Client: The target is an FHA domain-containing protein from Planctomycetia: MNARLVPTDGGPPIDLVKDLSVVGRDADCEVQLDHKSVSKQHCVLVKTEGLILVRDLGSTNGTRVNNTRVRRAALMPNDTLSVANVKFTVKFGEELEREMAAAEAPRKAGGPTPLRRNALPDVYPD

The starting nanobody, numbered sequentially like the target, is: QVQLVESGGGVVQPGRSLRLSCAASGSGLELLLMGWYRQAPGKQRELVASISMATGRTNYADSVKGRFTISRDNSKNTMYLQMNSLKPEDTAVYYCYAVDADIENDDSNYFYHYWGQGTQVTVSS

A model of the two together, with the target as the first chain:
């Protein structure tokens, strides 16, 4: 099962490769977070049965799910996981699988598309 | 020590509804999550729906969104799955599942998982 931590500050997504990932400041963690507020071994994320579970490992500054401090919790897609003050949106499940499958599909290149002009209005009334 | 008992399965025609129930019992119950999984013949078991016992937040498989609703009654430690607009592809054994939060801090295991015995749902004309 594929899963990602997407930093809320806009940083690059972090893929959860192993079924068990220790999150912490220590260089040996599967998810290393180089922030002083993060404990060396802060929490563990477990992928099992199509779910993601989190357990705090006795961290100093706490692990939170949707701003609630937890010792253990089940995560839902799009929950906010806070590792101390470092915040992520948790991505997994069928939405993530569709996104990853679309990214792997061959693209028929026809040159630059005239694009998604819908991202900007053709006419700006003000 | 957690026991899960499902009920509500059966045989129905396409387009009809069923309601599954799963009652959890045991001493010191502090469940993190309950959920429904299903397994059709020749297929892998798949998550159908889950609900956080603390927050009530839910998650659904795409194939059941808009048709199935998971809910809970914490006063009875019971979870329900309302299955509307049933299709033949919903035919499977449905399993109740729970994750227990009652784990000691010095245990090398992080979580305990419990499964019901399963209840058959058959959707056929």
């Amino acid at each position: 099962m594929n899963a990602r931590l997407v930093p809320t500050d806009g940083g690059p997504p972090i893929d959860l490769v192993k079924d068990l990932s220790v999150v912490g400041r220590d260089a040996d963690c599967e998810v290393q977070l180089d922030h002083k507020s993060v404990s060396k071994q802060h929490c563990v994320l477990v992928k099992t049965e199509g779910l993601i579970l989190v357990r705090d490992l006795g961290s100093t500054n706490g692990t939170r799910v949707n701003n609630t401090r937890v010792r253990r919790a089940a995560l839902m897609p799009n929950d906010t996981l806070s590792v101390a003050n470092v915040k992520f949106t948790v991505k997994f499940g069928e939405e993530l699988e569709r996104e990853m499958a679309a990214a792997e599909a061959p693209r028929k290149a026809g040159g630059p598309t005239p694009l998604r002009r819908n991202a900007l209005p053709d006419v700006y009334p003000d | 020590q957690v026991q899960l008992v499902e009920s509500g399965g059966g045989v129905v025609q396409p387009g009809r509804s069923l309601r599954l129930s799963c009652a959890a019992s045991g001493s010191g119950l502090e469940l993190l999550l309950m959920g429904w999984y299903r397994q059709a013949p020749g297929k892998q078991r798949e998550l159908v729906a889950s609900i956080s016992m603390a927050t009530g937040r839910t998650n659904y498989a795409d194939s059941v969104k808009g048709r199935f609703t998971i809910s809970r009654d914490n006063s009875k430690n019971t979870m329900y799955l309302q299955m509307n607009s049933l299709k033949p592809e919903d035919t499977a054994v449905y399993y109740c599942y729970a994750v227990d939060a009652d784990i000691e801090n010095d245990d090398s295991n992080y979580f305990y998982h419990y499964w019901g015995q399963g209840t058959q749902v058959t959707v056929s004309s």

Consultant: All structures and changes in binding described here are computed predictions, not measurements.

Client: What does F111M do in the nanobody's CDR3?

Consultant: F111 lies against the target's V46, L53, V54, R55 and R72. The change is predicted to be very harmful. Methionine keeps L53 and both arginines but loses the two valines, so a broad ring probably fills this largely hydrophobic patch better than a flexible chain does.

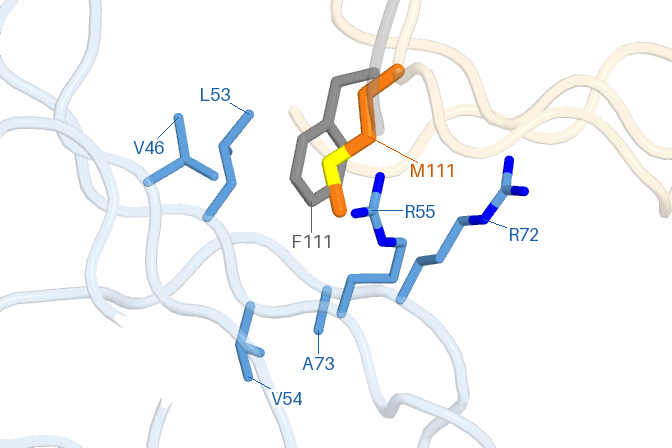
F111M near target V46, L53, V54, R55 and R72, with the old side chain gray, the new one orange and target residues blue. In every panel, a dashed line is a polar contact in that particular model; only those that persist from model to model count as bonds in the text.

Client: How about R57S in CDR2 with D106E in CDR3?

Consultant: R57 touches target M76, hydrogen-bonds to the P77 backbone and forms a salt bridge with D79, while D106 has no steady contact. The pair is predicted to be helpful, and this design becomes the parent sequence. S57 keeps M76 and hydrogen-bonds to D79, E106 grazes target R55 and R71, and the pose shifts. A small polar residue may let CDR2 settle better, but neither change is tested alone.

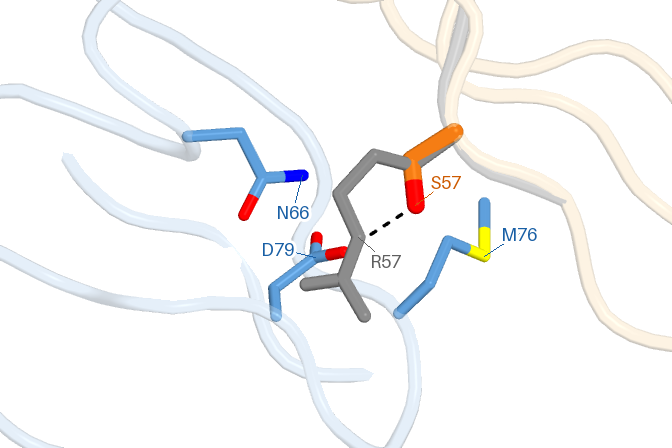
R57S near target N66, M76 and D79, with the old binder laid onto the new pose.

Client: And D102W, D107T, Y110E and Y112E, all in CDR3?

Consultant: In the new parent sequence, D102 makes a backbone hydrogen bond with target R72, and D107 makes one with R55, plus a salt bridge. Neither tyrosine has a steady contact. The set is predicted to be harmless, with no gain, so it is not kept. Those polar links disappear, and T107 only brushes target L20 and R55. New contacts from binder S52 and A54 to target A74 and A73 may compensate.

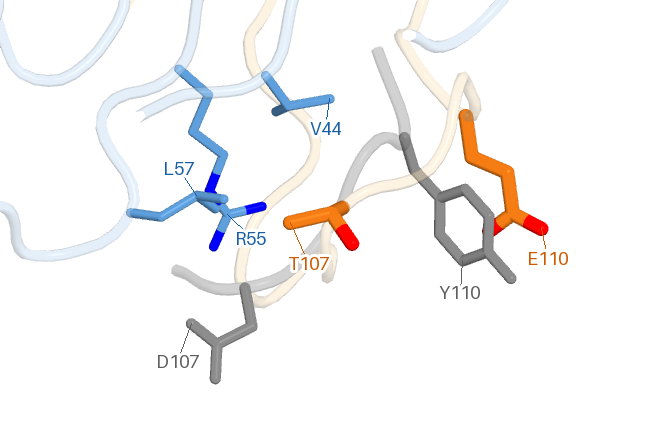
D107T and Y110E near target V44, R55 and L57, with the old binder laid onto the new pose.

Client: What about S57Y with Y110R?

Consultant: S57 meets target M76 and D79, whereas Y110 has no stable partner. This design is predicted to be severely harmful and is dropped. Y57 gives up both contacts for target N66, and R110 finds no partner. The ring may be too bulky to reach D79 as serine does, though the arginine could share the blame.

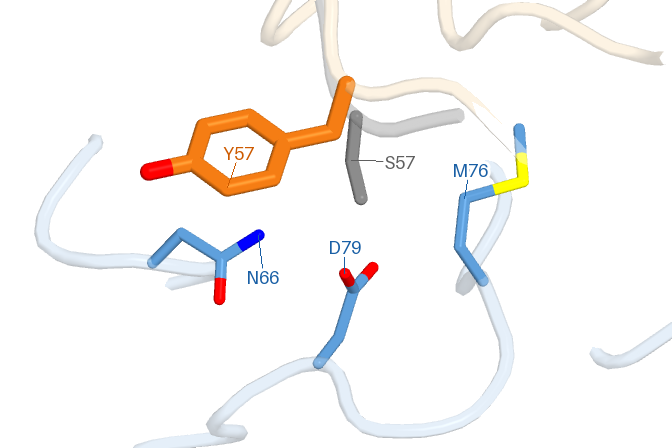
S57Y near target N66, M76 and D79.

Client: Suppose we combine I51F in CDR2 with D107S?

Consultant: I51 just skims target M76, and D107 has its two links to R55. The combination is predicted to be harmful, so the parent sequence stands. F51 still only skims M76, and S107 hardly reaches R55, although binder E106 gains a salt bridge with target R72. Since the design with T107 tolerates losing the same links, I suspect the phenylalanine, without proof.

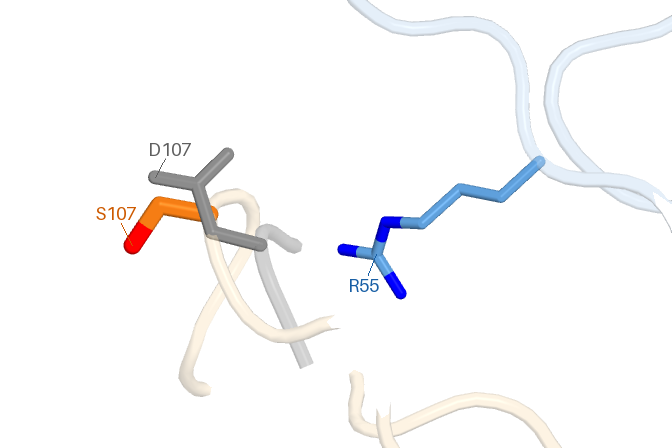
D107S near target R55.

Client: What happens with S50G in CDR2?

Consultant: S50 makes only glancing contact with target M76. Glycine is predicted to be harmful and is not adopted. The glancing contact remains, and binder Y37 even gains a hydrogen bond to the target's E49 backbone, so the contacts don't explain it. Glycine may loosen the nanobody's strand.

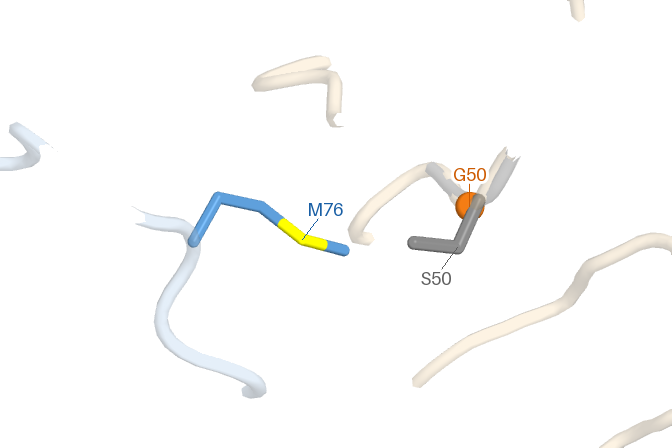
S50G near target M76.

Client: And N109W in CDR3?

Consultant: N109 rests on target L20 and hydrogen-bonds to R55. This change is predicted to be harmful, leaving the parent sequence in place. Tryptophan spreads over target L20, V22, V44 and L57, but the hydrogen bond goes, as do the backbone bond from binder D107 to R55 and the contact from binder H113 to E49. The extra hydrophobic surface apparently fails to repay those losses.

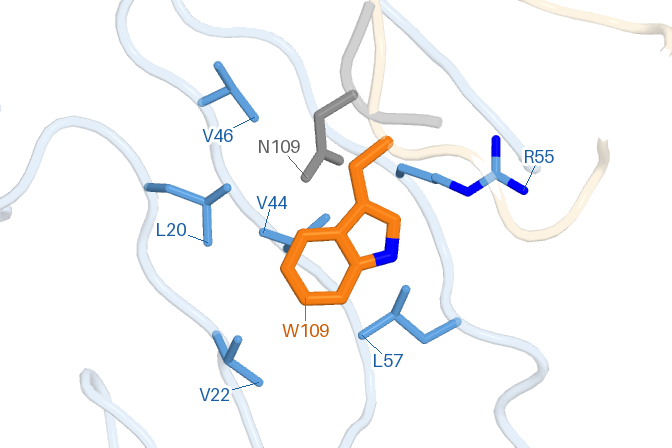
N109W near target L20, V22, V44, V46, R55 and L57.

Client: What if N109W comes with E106Y, Y112N and H113Y?

Consultant: N109 has the contacts just described, E106 grazes target R55 and R71, Y112 has no steady partner, and H113 leans on target E49. Together the changes are predicted to be harmful, and none is kept. The pose shifts: on the target, Y106 meets L57, W109 meets L20 and V46, and Y113 adds L51, while N112 stays free. Binder L33 and Y97 both lose target L51. Position 109 again lacks its bond to R55, a plausible contributor.

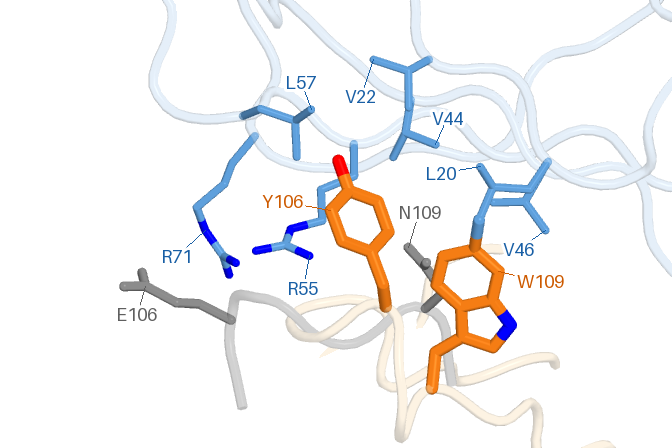
N109W and E106Y near target L20, V22, V44, V46, R55, L57 and R71.

Client: How does S50R with Y112W fare?

Consultant: S50 skims target M76, and Y112 holds nothing steadily. The pair is predicted to be harmless but no improvement, so it is left out. R50 hydrogen-bonds to the target's G50 backbone and lies against its L51 and M76, while W112 reaches target L120. There seems to be room for larger residues, but the added contacts bring no evident benefit.

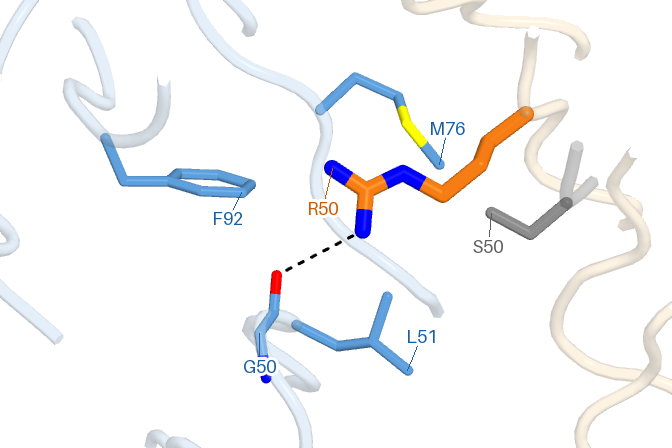
S50R near target G50, L51, M76 and F92.

Client: What about I51L by itself?

Consultant: Binder I51 has only its faint contact with target M76. Even this conservative change is predicted to be harmful, and isoleucine stays. Leucine makes the same faint contact, so the interface offers no explanation. Isoleucine's branching may suit the nanobody's own strand, which would also fit the result with I51F.

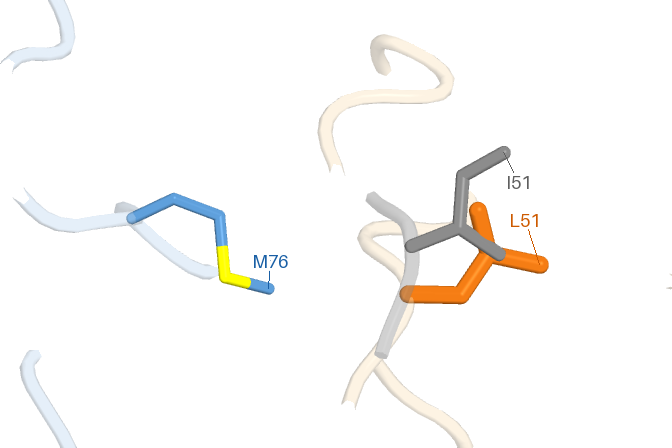
I51L near target M76.

Client: What does L33G do in CDR1?

Consultant: L33 covers target L51, A74 and M76. Removing its side chain is predicted to be harmless, though not worth carrying forward. Glycine scarcely reaches A74, but binder L32, S50 and S52 pick up target L53, M76 and A74, respectively. These neighbors may make up the difference.

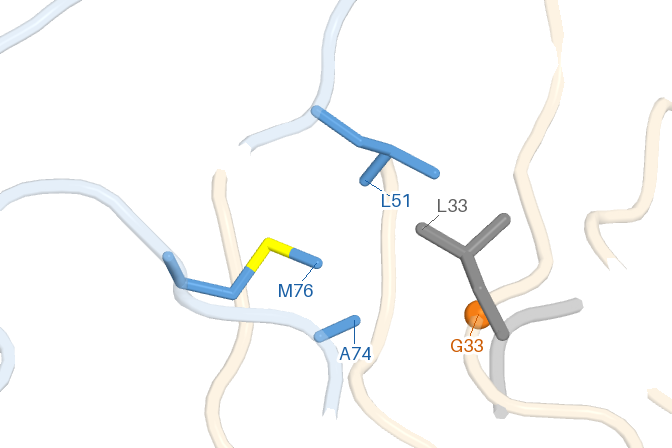
L33G near target L51, A74 and M76.

Client: And Y110F?

Consultant: Y110 has no lasting target contact in the parent sequence. The change is predicted to be neutral, so nothing is updated. Phenylalanine has no such contact either, suggesting that the hydroxyl contributes little in this pose.

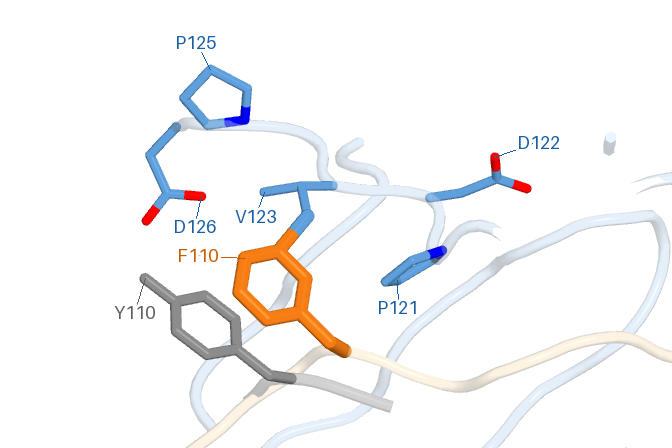
Y110F with target P121, D122, V123, P125 and D126.

Client: How about L33F with D107E?

Consultant: L33 sits on target L51, A74 and M76, and D107 has its backbone bond and salt bridge to R55. The design is predicted to be harmless, without an advantage, and is set aside. F33 covers the same three residues, while E107 retains only the backbone bond. Binder S52 and A54 gain target A74 and A73, but binder Y97 loses L51, so gains and losses may cancel.

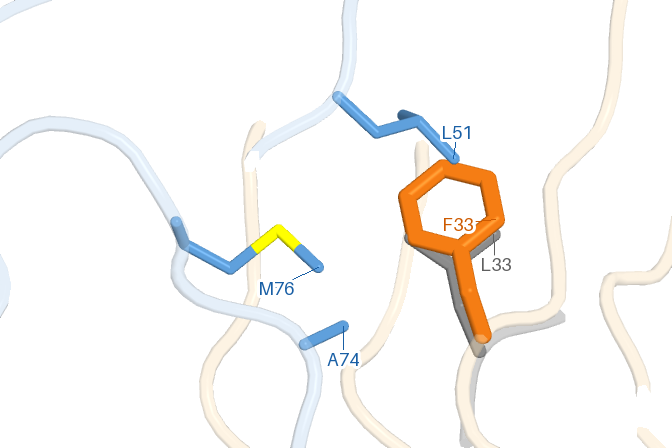
L33F near target L51, A74 and M76.

Client: What about L33Y?

Consultant: It replaces the same leucine over target L51, A74 and M76. Tyrosine is predicted to be helpful and joins the parent sequence. It keeps all three contacts, and binder S52 gains target A74. The designs with glycine and phenylalanine gain that contact too, so it cannot be the whole explanation. The hydroxyl may suit the edge of this hydrophobic patch, though no specific bond shows that.

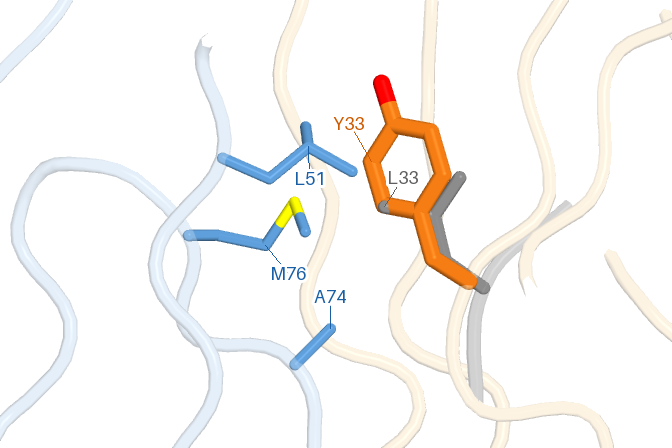
L33Y near target L51, A74 and M76.

Client: And A54V in CDR2 with D107N, Y110E and Y112L?

Consultant: In this parent sequence, A54 touches target A73, D107 only brushes R55, and neither tyrosine has a steady partner. The set is predicted to be helpful and is carried forward. V54 stays on A73, N107 makes a backbone hydrogen bond with R55, and E110 and L112 remain free. Binder S52 loses its hold on target A74, and D102 its bond to R72. Fuller packing on A73 or the restored R55 bond may help, but no single change can be credited.

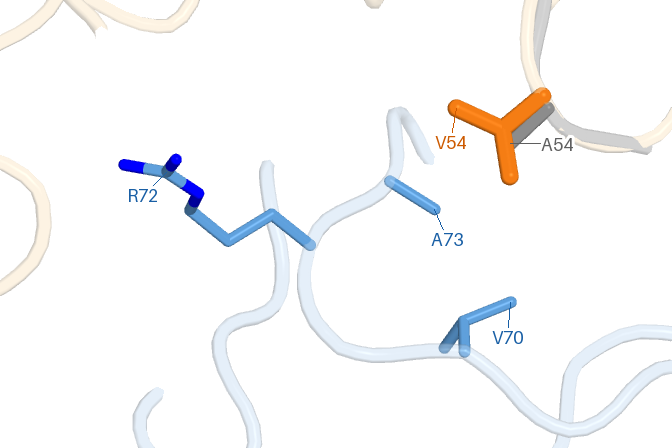
A54V near target V70, R72 and A73.

Client: Which design is best overall?

Consultant: That last one, with L33Y, A54V, R57S, D106E, D107N, Y110E and Y112L. It is predicted to bind far better than the start, with a confidently modelled interface: QVQLVESGGGVVQPGRSLRLSCAASGSGLELLYMGWYRQAPGKQRELVASISMVTGSTNYADSVKGRFTISRDNSKNTMYLQMNSLKPEDTAVYYCYAVDADIENENSNEFLHYWGQGTQVTVSS

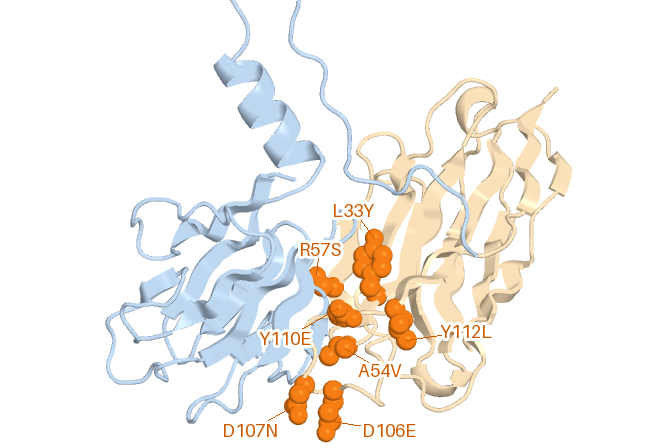
The whole final complex, with the target pale blue, the binder pale orange and side chains that differ from the start as orange spheres.

Client: So what does this target want from a binder?

Consultant: The predictions favor aromatic residues on its hydrophobic patches: binder F111 on target V46 and L53, and Y33 over L51, A74 and M76. They favor small polar residues nearby, with binder S57 bonding to target D79 and N109 to R55. Position 107 bonds to R55 through the backbone and needs no charge.

In the final model, binder E30, E106 and D62 also form salt bridges with target R72, R71 and R98, respectively, though none is tested in isolation. Binder positions 110 and 112 appear tolerant.

The predictions argue against methionine at binder position 111, tryptophan at 109, glycine at 50, replacing I51 and probably tyrosine at 57. Extra contacts alone do not reliably improve predicted binding.